The target is a bacterial HicB family antitoxin, from a type II toxin-antitoxin system: MRYAYPCELTPEEDGGFSASFPDVPEALTCGDDRAEALAMAEDALAVALGAYVRGREDVPRPGPLQPGQVMVAVPSAVAVELAL

The starting binder is an antibody Fv: VH: QVQLQESGPELVKPGASVKISCKASGYTLTSFNMSWVKQSNGKSLEWIGIILPGKNIINYNQKFKGKATLTVDQASSTAYMQLNSLTSEDSAVYYCVRMKRTYQRIYYWGQGTTLTVSS VL: DIVLTQSPSSIYASLGERVTLTCKASQDVFKQVNWFQQKPGKSPKTLIYRASNLVDGVPSRFSGGGSGQDYSLTISSLEFEDIGIYYCLQGLLLPQTFGGGTRLEIK

Folding the sequences together gives this model.
């Protein structure tokens, strides 16, 4: 089973993007362009989800993809931990 | 030029509430994130929370849930932090901080608001 | 919460010396570390973002580095105006967290 979470990329006034996850609010990061923002978002998501697993807490489930959002996949190693 | 002007020093009694203001100029308040930071004993820094007005998102440090309430007034370009049920442990300098995480990552800090809670 | 541990807690150094401050994170923060300087009686100022990027207008004697859990700030040749407290901050996850600070003083 693959895990992916909706990510909202918001252009910032001075350039770049902020990246937020409606379902994982602690994973809030940014980048100088779209590619960097998504890379930072993937790292933040992986760490945030791993913390739920290590804390033996219920992992937030991904909600539906909304217009303008992109799905960010969880790295395979973290996905295995989530499935167990 | 970006400027953050905080309200002046406060001396309050234990158990009271206080509302600290942070007036922003030189940028559109709703276009940027605003954080609040507590500095205790002139050294220890703690992040209180962040408000993203354009996305209607507020995230609090768990230590400050129920203690702090963050709001903004877009019409006056002013951010607010209310602190409730004050104790001597709330005595500190409080900063509003514009969180810019893109190009240059420049943080703009208010001048600080000194809060003294004493009986 | 991600814990940042700064060391040393204080540095006493001579003008012109090379000074290095460290910041250790409790887990990988993917270079999302900022460094701030707070001079006596002033608000903090950003020096370095994303571990190694110098903010425009900050003197070139300042540099940052590191990866994973281990980060550093270096002042290549200490000047009198560099007196103050230096903080690291992780921006990977909320809540954002600061190190305890390193106080820098001139002998």
């Amino acid at each position: 089973m693959r895990y992916a979470y909706p990510c909202e990329l918001t252009p910032e006034e001075d350039g770049g993007f902020s990246a937020s996850f409606p379902d994982v609010p602690e994973a809030l990061t940014c980048g100088d362009d779209r590619a960097e923002a998504l890379a930072m978002a993937e790292d933040a998501l992986a760490v945030a989800l791993g913390a739920y697993v290590r804390g033996r807490e219920d992992v937030p489930r991904p909600g539906p993809l909304q217009p303008g959002q992109v799905m960010v996949a969880v790295p395979s190693a973290v996905a295995v931990e989530l499935a167990l | 030029q970006v400027q953050l002007q905080e309200s002046g020093p406060e001396l309050v009694k234990p158990g009271a509430s206080v509302k600290i203001s942070c007036k922003a100029s030189g940028y559109t308040l709703t276009s940027f994130n605003m954080s609040w930071v507590k500095q205790s004993n002139g050294k220890s820094l703690e992040w209180i929370g962040i408000i993203l007005p354009g996305k209607n998102i507020i995230n609090y440090n768990q230590k400050f849930k129920g203690k702090a309430t963050l709001t903004v007034d877009q019409a006056s370009s002013t951010a607010y932090m209310q602190l409730n049920s004050l104790t001597s442990e709330d005595s500190a300098v409080y900063y509003c901080v514009r969180m810019k995480r893109t190009y240059q990552r420049i943080y703009y800090w208010g001048q600080g608001t000194t809060l003294t809670v004493s009986s | 919460d991600i814990v940042l541990t700064q060391s040393p807690s204080s540095i006493y150094a001579s003008l012109g010396e090379r000074v290095t401050l460290t910041c250790k994170a409790s887990q990988d923060v993917f270079k999302q570390v900022n460094w701030f300087q707070q001079k006596p009686g002033k608000s903090p100022k950003t020096l370095i973002y994303r571990a190694s990027n110098l903010v425009d207008g900050v003197p070139s004697r300042f540099s940052g580095g590191g990866s994973g859990q281990d980060y550093s700030l270096t002042i290549s040749s200490l000047e009198f105006e560099d007196i103050g407290i230096y903080y690291c901050l992780q921006g990977l996850l909320l809540p954002q967290t600061f190190g305890g600070g390193t106080r820098l003083e001139i002998k």

The site is largely acidic. It takes in a loop carrying Glu13 and Asp14, strands carrying Glu12, Phe17, Leu28 and Cys30, and a helical surface where Met40, Ala44, Val47 and Ala48 lie near Glu36 and Asp43. Binder residues are prefixed H: for heavy or L: for light, numbered sequentially along each chain, and unprefixed residues belong to the target. All structures and outcomes here come from a prediction model, and real binding may differ. Each variant is built on the best design so far, the baseline, and compared with it.

H:F32Y/H:T102V, in CDR-H1 and CDR-H3, is predicted to weaken binding. H:Phe32 originally lies against Glu13 and Asp14, while H:Thr102 grazes Asp32. One position gains a hydroxyl and the other loses one, but the variant has no reliable pose to show which matters.

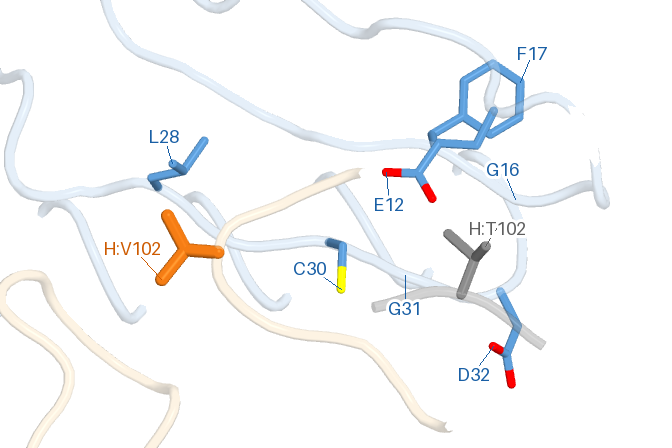
H:T102V near Cys30, Gly31 and Asp32, with the variant laid onto the earlier pose, the old side chain gray, the new one orange and target residues blue. Throughout, dashed lines are the polar contacts of just the one model drawn; the text goes by what most predictions agree on, which may be fewer bonds.

H:Y103W/L:L93F lowers the expected affinity. H:Tyr103 touches Asp32 and hydrogen-bonds to it through the backbone, and L:Leu93 sits against Ala27, Ala44, Val47 and Ala48. The larger replacements may crowd these spots, though the model cannot place the variant with confidence.

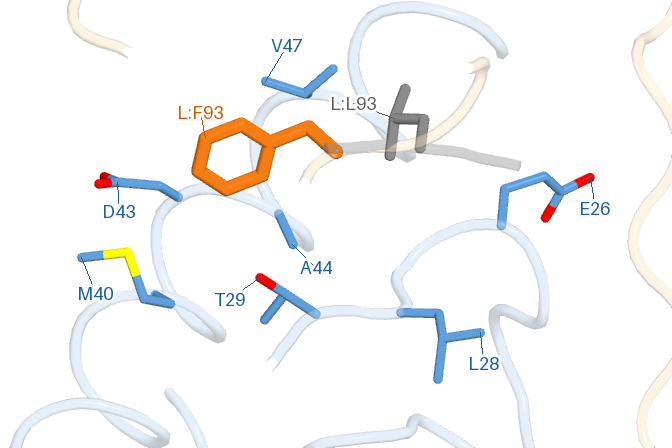
L:L93F with Glu26, Leu28, Ala44 and Val47.

Under H:T102I/H:Y103R/L:L93V, modelled binding is better. H:Ile102 now rests on Asp14. H:Arg103 gives up the tyrosine's bond to Asp32 and only brushes the target, although its charge may suit the acidic surroundings. The smaller L:Val93 keeps hold of Ala44 and Val47. Elsewhere, H:Lys55 trades its Glu8 salt bridge for hydrogen bonds to Ser18 and Ser20. This variant becomes the baseline.

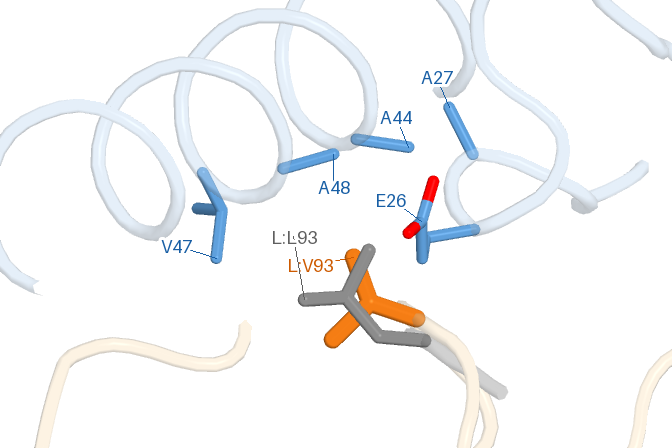
L:L93V with Ala27, Ala44, Val47 and Ala48.

With H:R101Y/L:L92M/L:L94R, the binder is expected to hold the target less strongly. In the baseline, H:Arg101 lies on Glu12 and Cys30, L:Leu92 on Asp43, Ala44 and Val47, and L:Leu94 on Glu26 and Leu28, with a main-chain bond to Glu26. All these spots change together, and no dependable pose emerges to explain the loss.

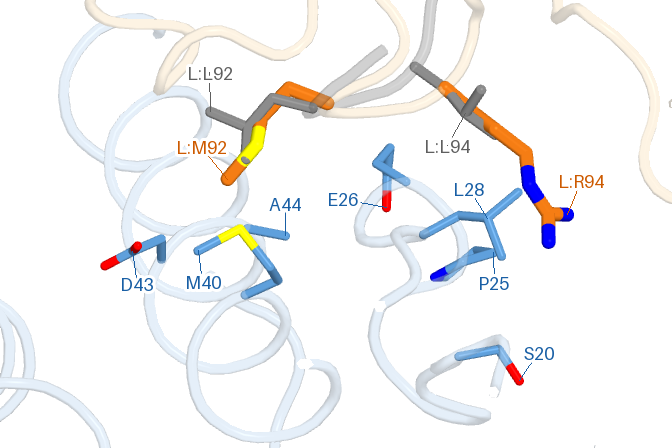
L:L92M/L:L94R with Glu26, Leu28, Asp43 and Ala44.

H:K55I/H:R101A, in CDR-H2 and CDR-H3, greatly strengthens predicted binding. H:Ile55 still touches Thr10, without the lysine's hydrogen bonds. H:Ala101 keeps the arginine's contacts with Glu12 and Cys30 and adds Gly16 and Phe17, which suggests that a short side chain lets the loop settle closer to the strands. H:Thr28 also gains a backbone bond to Glu13. The gain comes despite H:Arg105 losing its salt bridges to Asp32 and Glu36, and both substitutions carry forward.

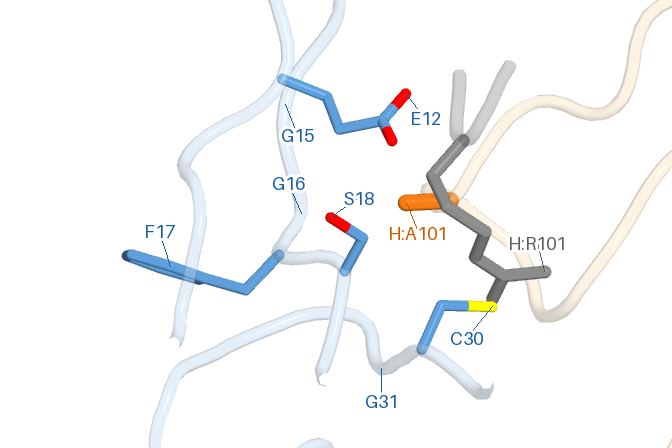
H:R101A with Glu12, Gly16, Phe17 and Cys30.

H:S31M/L:V93A sharply lowers the computed affinity. H:Ser31 sits against Glu12, and L:Val93 covers Ala44, Val47 and Ala48. Methionine may be too long for the first spot or alanine too short for the second, but the pose is too uncertain to tell.

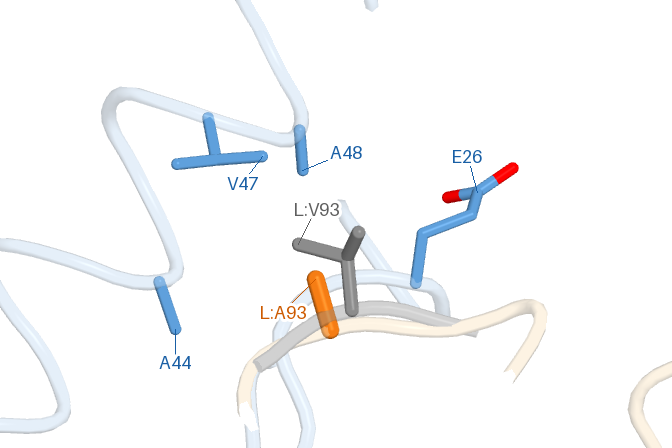
L:V93A with Ala44, Val47 and Ala48.

Under H:T28E/H:A101P/L:L94N, predicted binding is much worse. H:Thr28 hydrogen-bonds to Glu13, whereas H:Glu28, which shares that residue's charge, finds no steady partner. H:Pro101 leaves the alanine's seat on the strands and merely skims Asp14. L:Asn94 keeps the main-chain bond to Glu26 but loses the leucine's packing on Glu26 and Leu28.

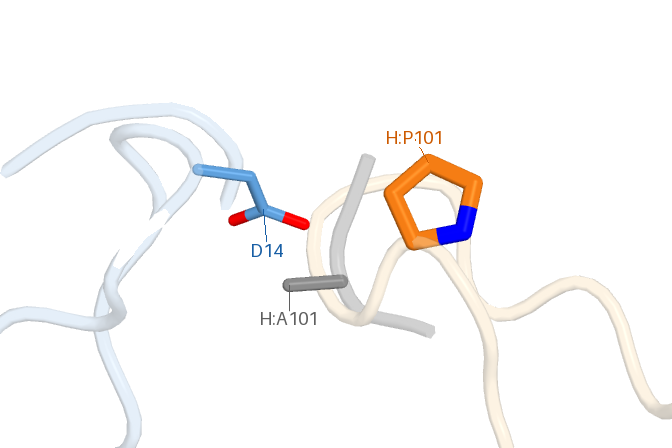
H:A101P near Asp14, with the old binder laid onto the new pose.

Given H:N33Y/H:I55L/L:F30V, the binder should bind far less strongly, according to the model. H:Asn33 lightly touches Glu12, while H:Tyr33 has no lasting contact. H:Leu55 meets Thr10 as isoleucine does. L:Val30 lies on Met40 and Asp43, giving up the phenylalanine's reach to Val47. The whole pose shifts, and heavy-chain contacts with Glu13, Asp14 and Leu28 fall away, so the loss is hard to localize.

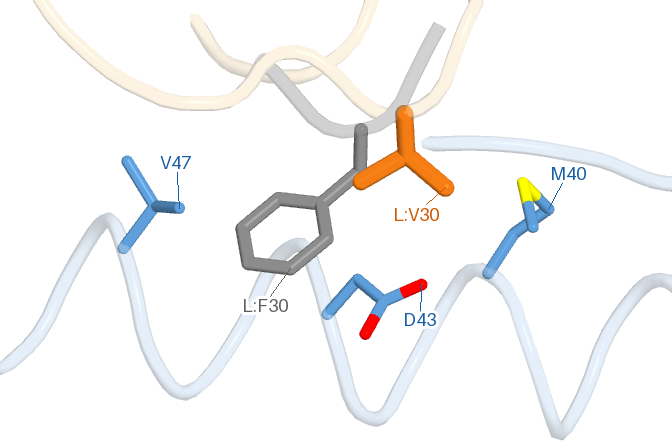
L:F30V with Met40, Asp43 and Val47.

H:T28V/H:K100R/L:V93Y, spread over CDR-H1, CDR-H3 and CDR-L3, is expected to weaken binding greatly. Valine lacks the hydroxyl that H:Thr28 can offer Glu13. Arginine enlarges the side chain at H:Lys100, which pairs with Asp14, and tyrosine brings a ring to the compact seat of L:Val93. Any of these could hurt, and the model settles on no clear pose.

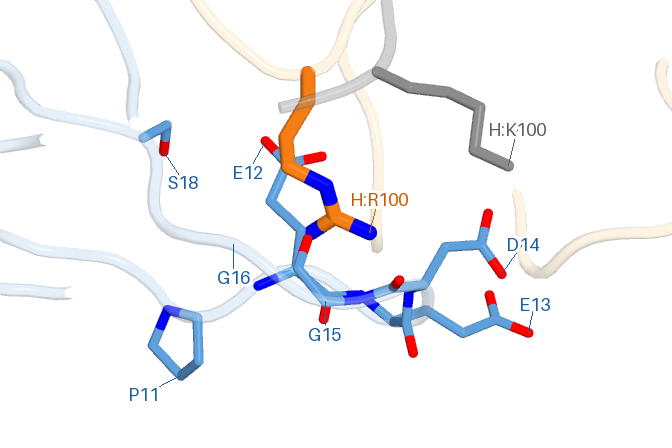
H:K100R near Glu12, Glu13 and Asp14, with the variant laid onto the earlier pose.

H:I102N/L:Q27Y/L:F30R reduces the modelled affinity. H:Asn102 leaves the isoleucine's contact with Gly15 and only grazes Asp14 and Asp32. L:Tyr27 lies on Val47 and Arg54 in place of the glutamine's hydrogen bond to Arg54. L:Arg30 forms a salt bridge with Asp43 but, like valine before it, loses Val47. H:Ala101 also slips off Phe17, and the new charge pair apparently cannot cover these losses.

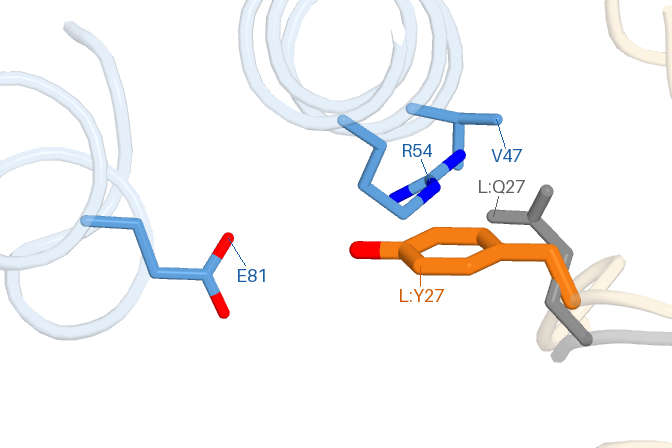
L:Q27Y with Val47, Arg54 and Glu81.

Under H:S31D/H:A101T/L:R50K, expected binding is worse. H:Asp31 gains a hydrogen bond to the Glu13 backbone, but puts a negative charge beside Glu12 and Glu13. H:Thr101 touches Asp14 instead of the strands, perhaps because even a branched side chain this small is too bulky for the alanine's seat. L:Lys50 keeps the arginine's salt bridge to Glu36 but loses its contact with Met40.

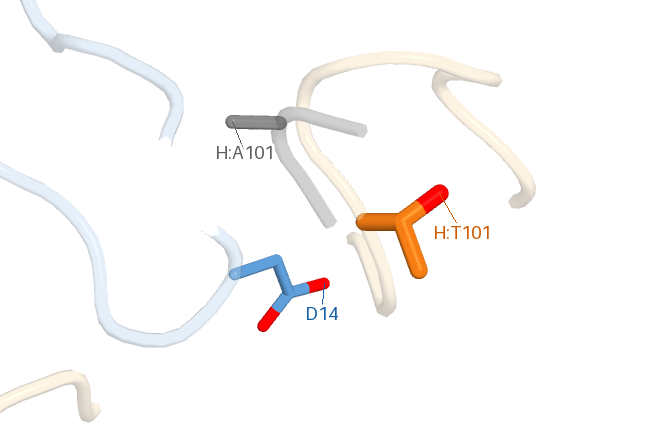
H:A101T near Asp14, with the old binder laid onto the new pose.

With L:Q27H/L:V93I, the binder is predicted to bind less strongly. L:His27 preserves the hydrogen bond to Arg54, and L:Ile93 covers Ala44, Val47 and Ala48 just as valine does. Farther off, H:Ala101 loses Phe17 while H:Arg98 gains a salt bridge to Glu13. The local contacts do not explain the drop.

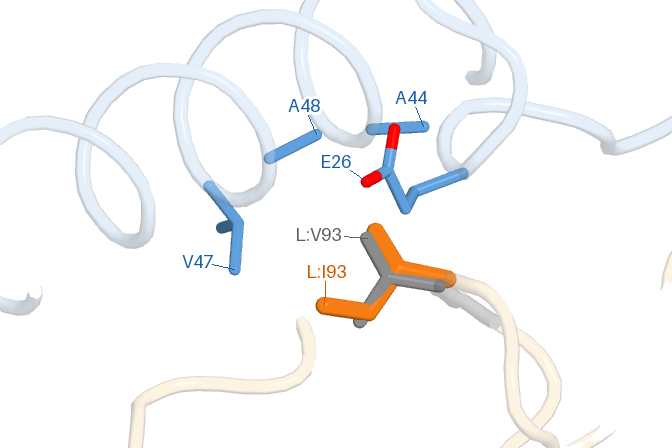
L:V93I with Glu26, Ala44, Val47 and Ala48.

H:K100S/H:I102S/L:L92I, in the two CDR3 loops, strengthens computed binding. The serines touch the target only lightly, giving up the H:Lys100 salt bridge to Asp14 and the H:Ile102 contact with Gly15. L:Ile92 keeps the leucine's partners, Asp43, Ala44 and Val47. Meanwhile H:Phe32 comes to rest on Glu12, Glu13 and Asp14, so a slimmer CDR-H3 may be making room for CDR-H1. This is the new baseline.

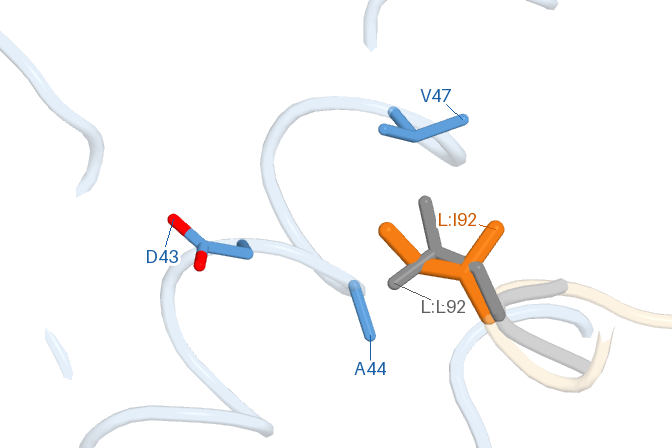
L:L92I with Asp43, Ala44 and Val47.

H:L29S/H:S31R/H:G54S lowers the predicted affinity. H:Ser29 hydrogen-bonds to Glu13, where leucine has no steady contact. H:Arg31 bonds to the backbone of Pro11, abandoning the serine's hold on Glu13, and H:Ser54 stays clear of the target as glycine does. H:Thr28 loses a bond to Glu13, and H:Phe32 comes off Glu12 and Glu13. The new contacts seem to displace a better arrangement.

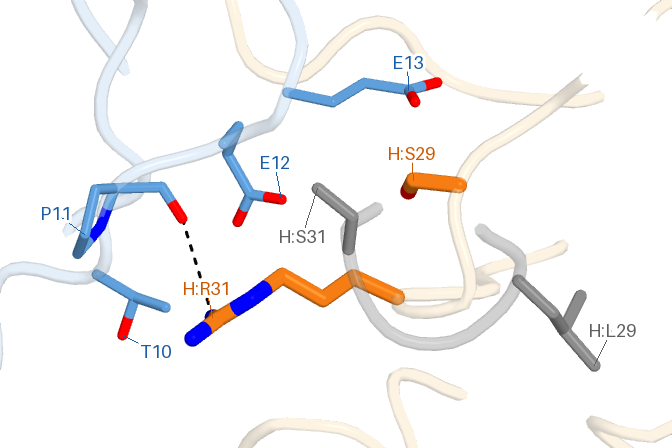
H:S31R/H:L29S with Thr10, Pro11, Glu12 and Glu13.

Under H:A101Y/L:R50K/L:L94K, modelled binding is far worse, although the substituted residues look well accommodated. H:Tyr101 keeps the backbone bond to Glu12 and contacts with Phe17 and Cys30, losing Gly16 and adding Ser18. L:Lys50 pairs with Asp32 as well as Glu36, and L:Lys94 retains the leucine's contacts. The cost may lie in CDR-H1, where H:Thr28 and H:Ser31 lose bonds to Glu13 and H:Asn33 loses its bond to Ser18, possibly because the tyrosine crowds that loop.

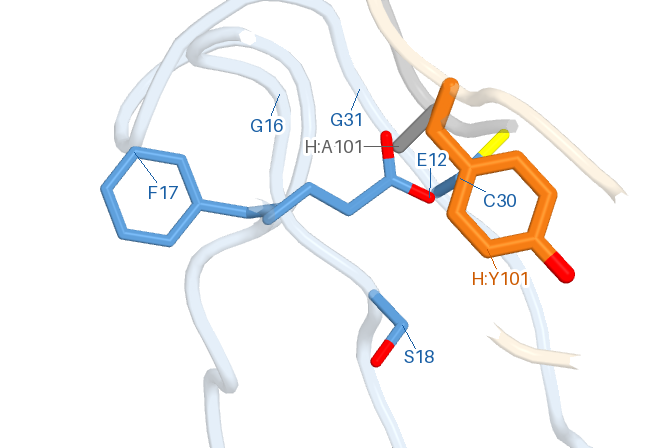
H:A101Y with Glu12, Gly16, Phe17, Ser18 and Cys30.

Carrying H:F32W/H:S102T/L:D28E, the binder is expected to bind about as strongly as before. H:Trp32 touches Glu12 and Glu13 more lightly than phenylalanine, while H:Thr102 presses more firmly on Asp14 than serine. L:Glu28 grazes Val47 as aspartate does. The backbone bond from H:Ala101 moves from Glu12 to Asp14. Gains and losses appear to cancel, and the baseline stays.

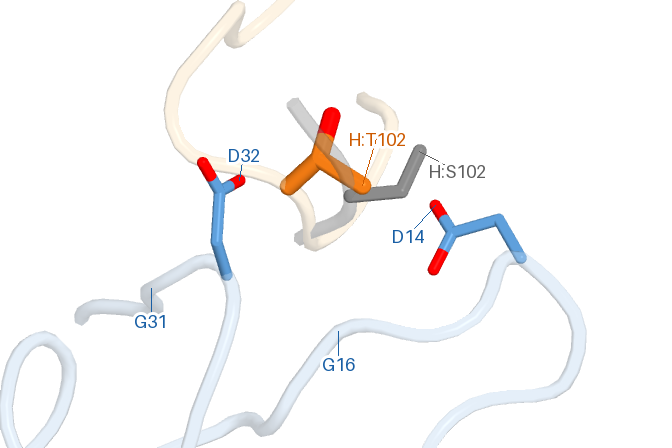
H:S102T with Asp14, Gly16, Gly31 and Asp32.

H:S31P/L:I92A, in CDR-H1 and CDR-L3, greatly weakens predicted binding. Proline has neither a hydroxyl nor a backbone NH to donate, and H:Pro31 loses the serine's hold on Glu13. L:Ala92 reaches only Val47, letting go of Asp43 and Ala44. The grip thus loosens on both the acidic loop and the helix.

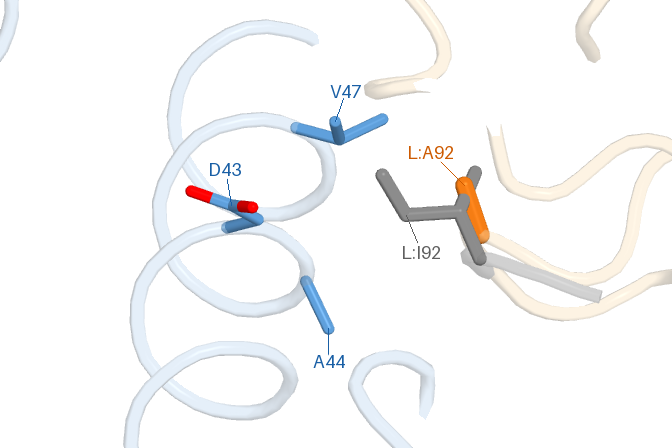
L:I92A with Asp43, Ala44 and Val47.

The best design overall carries H:K55I/H:K100S/H:R101A/H:T102S/H:Y103R/L:L92I/L:L93V. It is predicted to bind far better than the start, with a confidently modelled interface.

Its sequence is: VH: QVQLQESGPELVKPGASVKISCKASGYTLTSFNMSWVKQSNGKSLEWIGIILPGINIINYNQKFKGKATLTVDQASSTAYMQLNSLTSEDSAVYYCVRMSASRQRIYYWGQGTTLTVSS VL: DIVLTQSPSSIYASLGERVTLTCKASQDVFKQVNWFQQKPGKSPKTLIYRASNLVDGVPSRFSGGGSGQDYSLTISSLEFEDIGIYYCLQGIVLPQTFGGGTRLEIK

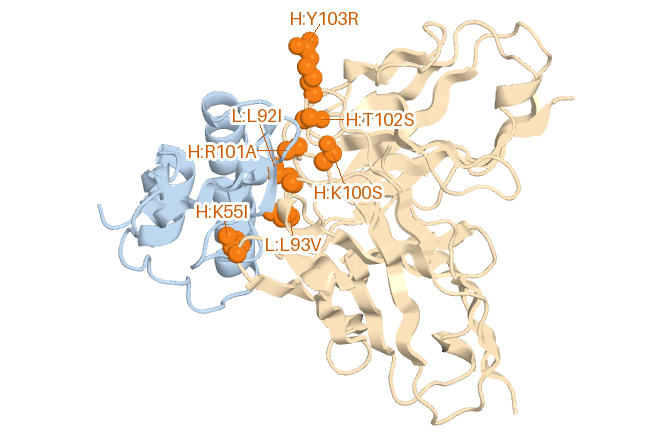
The whole final complex, with the target pale blue, the binder pale orange and the side chains that differ from the start as orange spheres.

The predictions favor a close fit over added bulk or charge, though every variant combines substitutions, so each single-position preference is an inference. In CDR-H3, they favor alanine at H:101, seated on Gly16, Phe17 and Cys30 with a backbone bond to Glu12. Serines flank it in the best design, although H:102 seems more tolerant. In CDR-H1, they favor small hydroxyl side chains at H:28 and H:31 to bond with Glu13, and an aromatic ring at H:32 along the acidic loop.

On the helix, they favor medium, branched hydrophobic residues, L:Ile92 and L:Val93, with L:Phe30 reaching Val47. H:Ile50, H:Leu52 and L:Leu94 cover Leu28, H:Ile55 rests by Glu8, and L:Gln27 and L:Gln32 hydrogen-bond to Arg54 and Thr29. Positive charge appears best placed around Asp32 and Glu36, where H:Arg103, H:Arg105 and L:Arg50 sit.

The predictions argue against anything larger than alanine at H:101, acidic residues beside Glu12 and Glu13, long side chains or proline at H:31, rings at L:93, and alanine at L:92 or L:93. Even on this acidic site, they do not favor adding a salt bridge at the expense of close packing.